The starting design is an antibody Fv modelled against the KH-like domain of the GTPase Der from Brucella suis biovar 1, with its loops laid across the target's β-strands.

Target: RRISTGRLNRWLEGVIAHQPPPAVSGRRLKVKYMTQVKTRPPGFVVSCSRPDAMPQSYVRYLINGLRETFDMPGVPIRLSLRTSD

Starting Fv: VH: QITLKESGPTLVKPTQTLTLTCTFSGFSLSTKGIEVSWIRQPPGKALEWLASIRGSDKKLNNPSLKSRLTVTKDTSKNQVVLTMTNMDPVDTATYYCARNRQVYDRIFVTDIWGQGTLVTVSS VL: DIQMTQSPSSLSTSVGDRVTITCRASQDIIDLLAWYQQKPGKAPKLLIYAADKLQSGVASRFSGSGSGTDFTFTISSLQPEDVATYFCQQFLTTPYTFGQGTKLEIK

All the structures and binding effects here are computed, and none has been measured. Numbering runs sequentially along each chain, not by an antibody scheme.

From CDR-H3, heavy Tyr104 rests on target Val37, heavy Asp105 and Arg106 meet target Tyr33, and heavy Ile107 touches target Val45. In CDR-L1, light Ile30 sits among target Val37, Lys38, Gly43, Phe44 and Ser80, while light Asp28 forms a salt bridge with target Arg78. Light Leu92, Thr93 and Tyr96 of CDR-L3 gather around target Arg82.

## Variant 1: heavy 54 and 104

Compared with the start, the binder carrying heavy arginine 54 to histidine and heavy tyrosine 104 to methionine shows a predicted loss of affinity. Methionine still lies against target Val37 and reaches target Arg2, but gives up the hydrogen bond to the valine's backbone. In CDR-H2, the histidine makes no lasting contact, and heavy Lys58 lets go of target Asp85. Either swap could be responsible, and the start remains the running best.

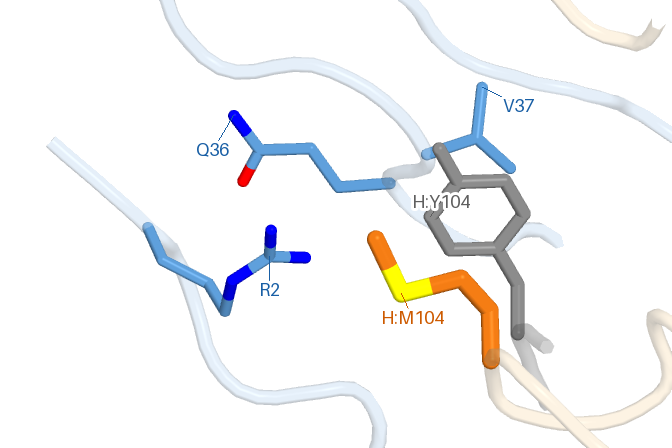
Heavy tyrosine 104 (gray) to methionine (orange), with target Arg2, Gln36 and Val37 in blue. In every panel, a dashed line is a polar contact in that particular model; the text follows the consensus of the predictions, so the two can differ.

## Variant 2: heavy 100 and 108

With heavy asparagine 100 to aspartate and heavy phenylalanine 108 to tyrosine, modelled association is about on par with the running best. Neither position holds a contact with the target before or after, which probably explains the indifference. The swaps are not kept.

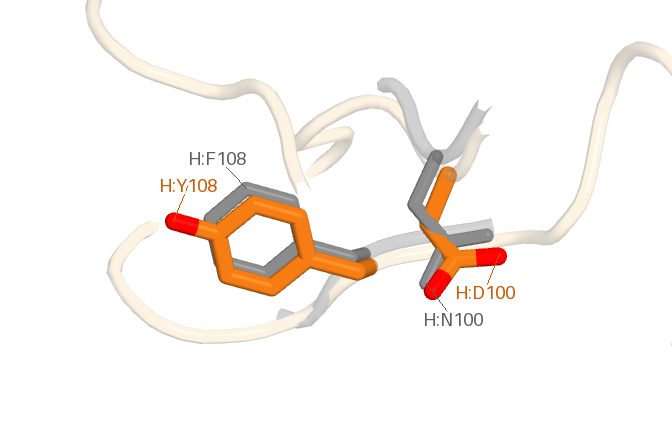
Heavy asparagine 100 to aspartate and phenylalanine 108 to tyrosine, with no target residue near enough to draw.

## Variant 3: light 30 and 91

Under light isoleucine 30 to leucine and light phenylalanine 91 to tyrosine, predicted affinity goes down slightly. Leucine keeps target Val37 and Ser80 and adds Arg78, but leaves Lys38, Gly43 and Phe44, suggesting that isoleucine's β-branched shape fits this patch better. The new tyrosine only grazes target Arg82, which loses its hydrogen bond to light Tyr96. Both swaps are dropped.

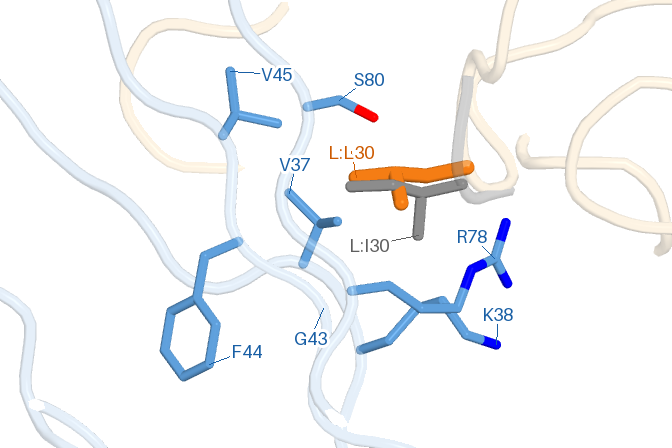
Light isoleucine 30 to leucine, among target Val37, Lys38, Gly43, Phe44, Arg78 and Ser80.

## Variant 4: heavy 105 and 107

Heavy aspartate 105 to glutamate with heavy isoleucine 107 to tyrosine is expected to make the binder far less potent than the running best. The complex cannot be modelled reliably, so only the old contacts guide us. The aspartate hydrogen-bonds to target Tyr33, and the isoleucine sits against target Val45, where a tyrosine ring may be too bulky. The running best stands.

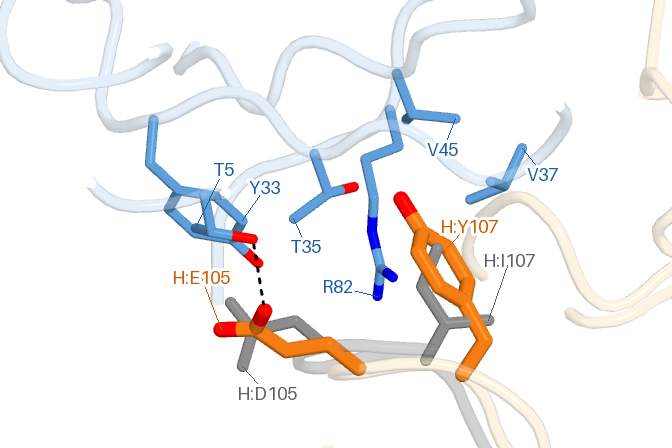
Heavy isoleucine 107 to tyrosine and aspartate 105 to glutamate, near target Tyr33, Thr35, Val37 and Val45.

## Variant 5: light 31 and 92

Light aspartate 31 to glutamate with light leucine 92 to aspartate is predicted to be a large setback, leaving no trustworthy placement on the target. In the running best, light Asp31 only brushes target Lys38, whereas light Leu92 covers target Val45, Ser80 and Arg82. Burying a carboxylate beside that valine is the plausible cost, although the pair does not isolate it. Neither swap is retained.

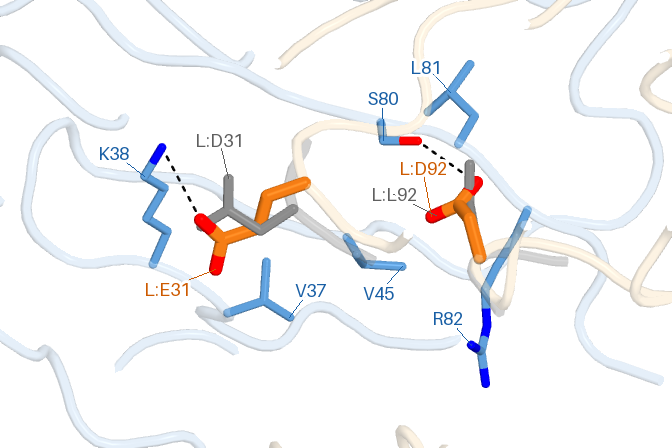
Light leucine 92 to aspartate and aspartate 31 to glutamate, with target Lys38, Val45, Ser80 and Arg82.

## Variant 6: light 29 and 32

Introducing light isoleucine 29 to leucine and light leucine 32 to phenylalanine sharply decreases computed affinity, and the pair is discarded. No dependable pose emerges, and the old contacts explain little: light Ile29 just skims target Ser80, as light Leu32 does target Val37 and Val45. Perhaps these residues shape CDR-L1, or there is no room for a ring.

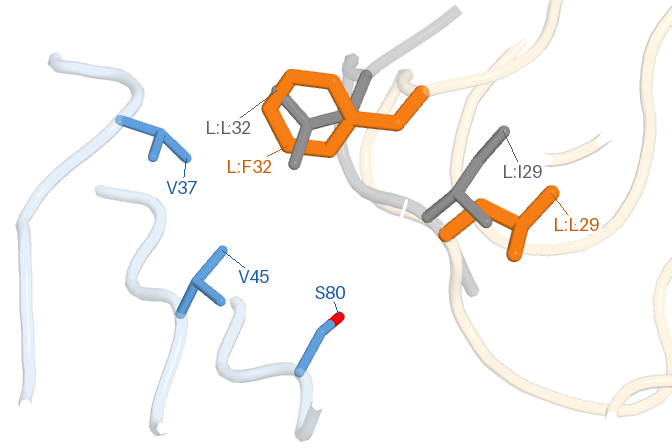
Light leucine 32 to phenylalanine and isoleucine 29 to leucine, beside target Val37, Val45 and Ser80.

## Variant 7: heavy 104 and light 30

Against the running best, the binder carrying heavy tyrosine 104 to aspartate and light isoleucine 30 to leucine loses predicted affinity. The aspartate stays on target Val37 and trades the backbone hydrogen bond for a salt bridge to target Arg2. The leucine touches only target Arg78 and Ser80, and heavy Ile107 leaves target Val45. The new charge pair apparently cannot repay these losses, and the start still stands.

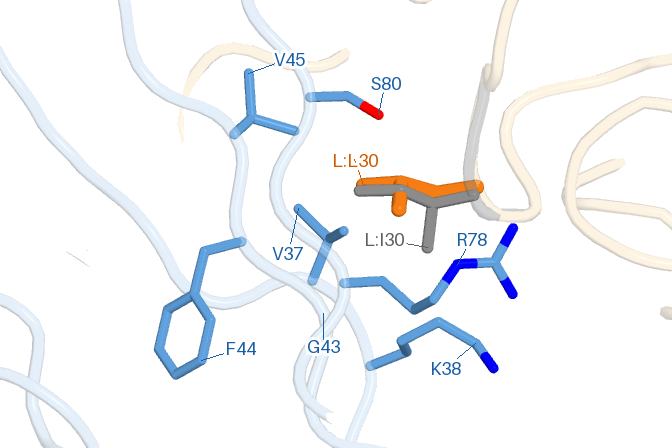
Light isoleucine 30 to leucine, shown with target Val37, Lys38, Phe44, Arg78 and Ser80.

## Variant 8: heavy 104

For the binder carrying heavy tyrosine 104 to phenylalanine, modelled association is favored over the running best. The ring remains on target Val37 without the hydrogen bond to its backbone, and light Ile30 picks up target Arg78. Since only a hydroxyl is removed, that bond may have been worth less than the cost of stripping water from the group. This becomes the running best.

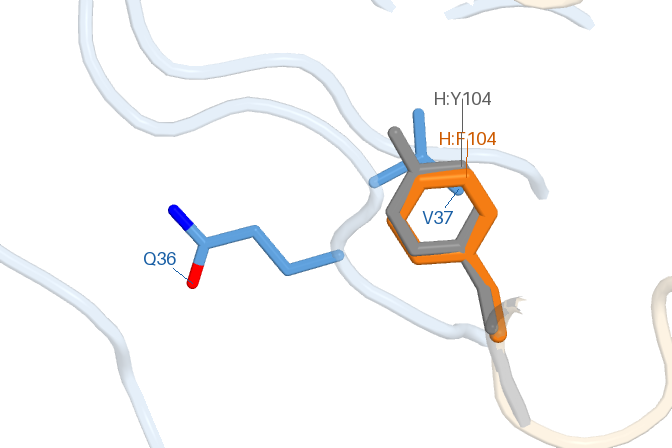
Heavy tyrosine 104 to phenylalanine, next to target Gln36 and Val37.

## Variant 9: heavy 104 and 106

Under heavy phenylalanine 104 to alanine and heavy arginine 106 to proline, computed affinity goes up slightly. Even alanine reaches target Val37, so a ring seems dispensable. Proline leans on target Arg82, giving up the arginine's backbone hydrogen bond to that residue and its contact with target Tyr33. Heavy Asp105 gains packing and a backbone hydrogen bond at target Thr35, which may offset these losses and some packing lost elsewhere. Both swaps carry forward.

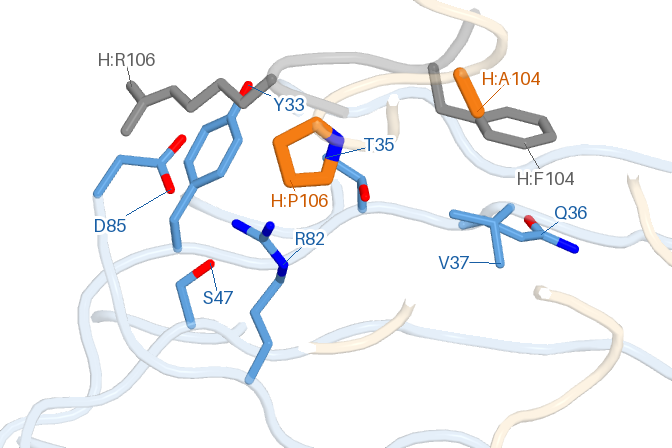
Heavy arginine 106 to proline and phenylalanine 104 to alanine, with target Tyr33, Thr35, Val37 and Arg82.

## Variant 10: heavy 104 and 106

Heavy alanine 104 to glutamine with heavy proline 106 to tyrosine is predicted to be a slight improvement. Glutamine lies along target Val37 and hydrogen-bonds both to its backbone and to target Arg2. Tyrosine spreads over target Thr5, Tyr33 and Thr35, and its backbone restores the bond to target Arg82. Heavy Arg54 and Lys58 lose polar contacts with target Asp85, perhaps limiting the gain. The pair joins the running best.

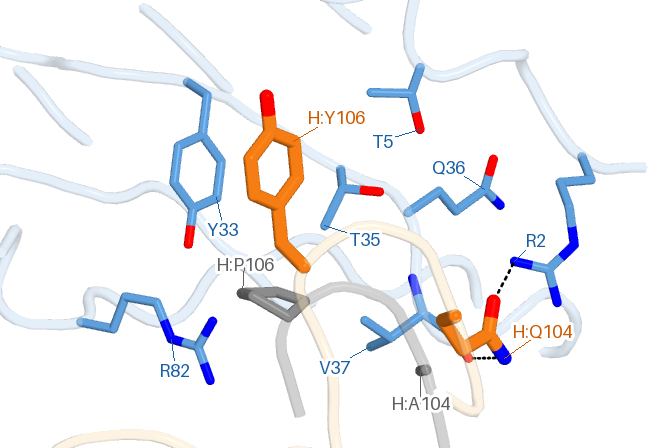
Heavy proline 106 to tyrosine and alanine 104 to glutamine, with target Arg2, Thr5, Tyr33, Thr35, Val37 and Arg82.

## Variant 11: heavy 105

Introducing heavy aspartate 105 to glutamate leaves predicted affinity essentially unchanged. The longer acid still touches target Thr5 but no longer hydrogen-bonds to it, while heavy Gln104 exchanges its bond to target Arg2 for one to the backbone of target Gln36. This tolerance points toward heavy Tyr107 as the trouble in variant 4, though the surrounding loop differs. Aspartate stays.

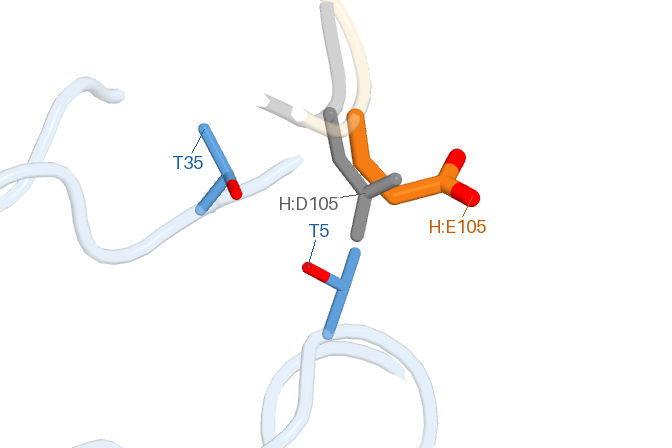
Heavy aspartate 105 to glutamate, beside target Thr5 and Thr35.

## Variant 12: heavy 60 and 106

Compared with the running best, the binder carrying heavy leucine 60 to histidine and heavy tyrosine 106 to leucine shows little change in computed affinity. Histidine replaces packing against target Asp85 with a hydrogen bond. The new leucine loses target Thr5 but keeps target Tyr33, Thr35 and the backbone bond to Arg82. Nearby polar contacts reshuffle, seemingly to no net effect, and neither swap is adopted.

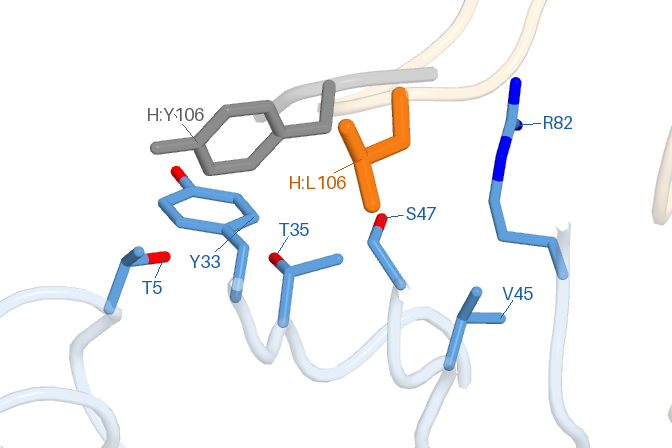
Heavy tyrosine 106 to leucine, among target Thr5, Tyr33, Thr35 and Arg82.

## Variant 13: heavy 60 and light 30

Heavy leucine 60 to lysine with light isoleucine 30 to glutamine is expected to make the binder less potent than the running best. Glutamine hydrogen-bonds to target Ser80 and the Phe44 backbone, but its packing shrinks to target Val37 and Gly43. The lysine hardly reaches target Asp85, and heavy Lys58 comes close to the like-charged target Lys32. Lost packing and repulsion could both contribute, and the pair is dropped.

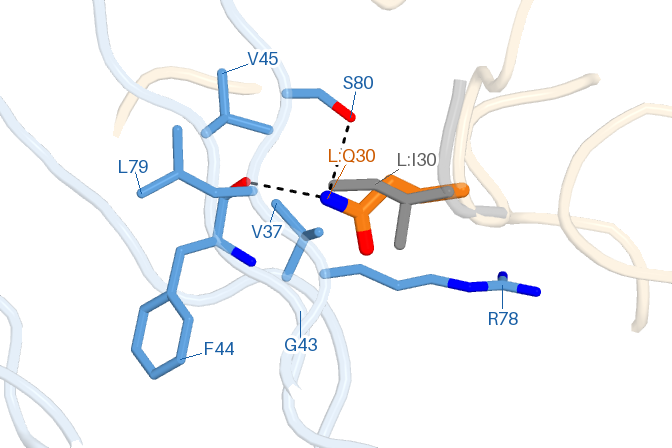
Light isoleucine 30 to glutamine, with target Val37, Gly43, Phe44 and Ser80.

## Variant 14: heavy 106 and light 93

Heavy tyrosine 106 to valine with light threonine 93 to glutamine is a severe predicted setback, with no credible complex to inspect. Both original residues engage target Arg82, and the threonine also bonds to the backbone of target Thr83. Heavy 106 has accepted quite different side chains, which casts suspicion on the longer glutamine, though valine is not cleared. The running best is unchanged.

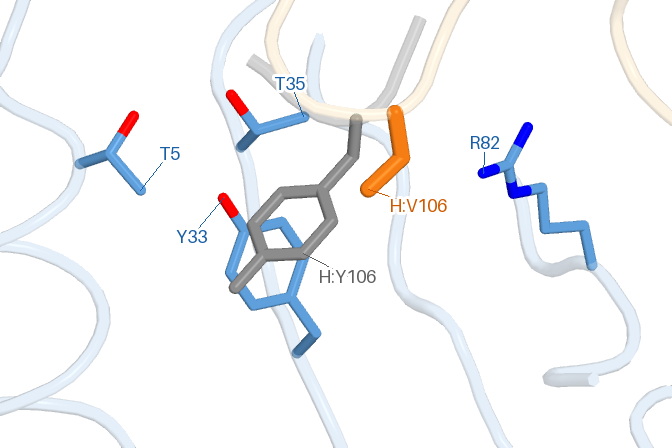
Heavy tyrosine 106 to valine, near target Thr5, Tyr33, Thr35 and Arg82.

## Variant 15: heavy 104 and 107

Introducing heavy glutamine 104 to threonine and heavy isoleucine 107 to glutamine greatly decreases predicted affinity, and the binding geometry becomes uncertain. Both original residues press on target Val37. Threonine may be too short for glutamine's hydrogen bonds, but alanine manages without them, so a polar amide at heavy 107 is the stronger suspect. Neither swap is kept.

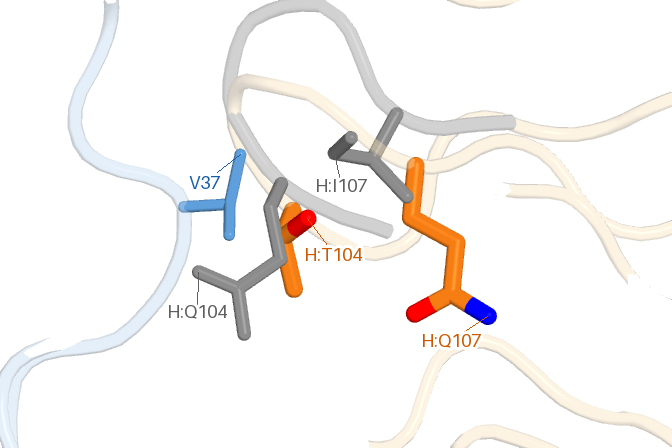
Heavy glutamine 104 to threonine and isoleucine 107 to glutamine by target Val37, with the old binder superimposed on the new pose.

## The resulting design

The best design overall is variant 10, predicted to bind far better than the start and with a confidently modelled interface. Its net swaps are heavy tyrosine 104 to glutamine and heavy arginine 106 to tyrosine.

Final Fv: VH: QITLKESGPTLVKPTQTLTLTCTFSGFSLSTKGIEVSWIRQPPGKALEWLASIRGSDKKLNNPSLKSRLTVTKDTSKNQVVLTMTNMDPVDTATYYCARNRQVQDYIFVTDIWGQGTLVTVSS VL: DIQMTQSPSSLSTSVGDRVTITCRASQDIIDLLAWYQQKPGKAPKLLIYAADKLQSGVASRFSGSGSGTDFTFTISSLQPEDVATYFCQQFLTTPYTFGQGTKLEIK

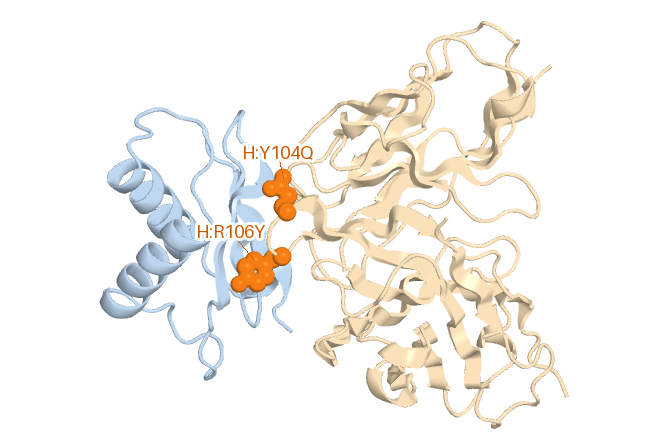
The whole final complex, with the target pale blue, the binder pale orange and side chains that differ from the start as orange spheres.

The predictions favor aliphatic side chains over the target's Val37 and Val45 surface: isoleucine at light 30 and heavy 107, and leucine at light 32 and 92. Around them they favor polar anchors, with light Asp28 paired to target Arg78, light Thr93 bonded to the backbone of target Thr83, and binder backbone groups holding target Arg82.

CDR-H3 offers some latitude. Heavy 104 should touch target Val37, though that alone is not enough, and the best-scoring combination puts glutamine there with tyrosine at heavy 106, over target Tyr33 and Thr35. Leucine also appears acceptable at heavy 106, and either acid serves at heavy 105.

The predictions argue against polar, charged or aromatic replacements in the aliphatic patch, reshaping light Ile29 or Ile30, and lengthening light Thr93. Each of those cautions rests on paired swaps, so blame for any single position remains an inference.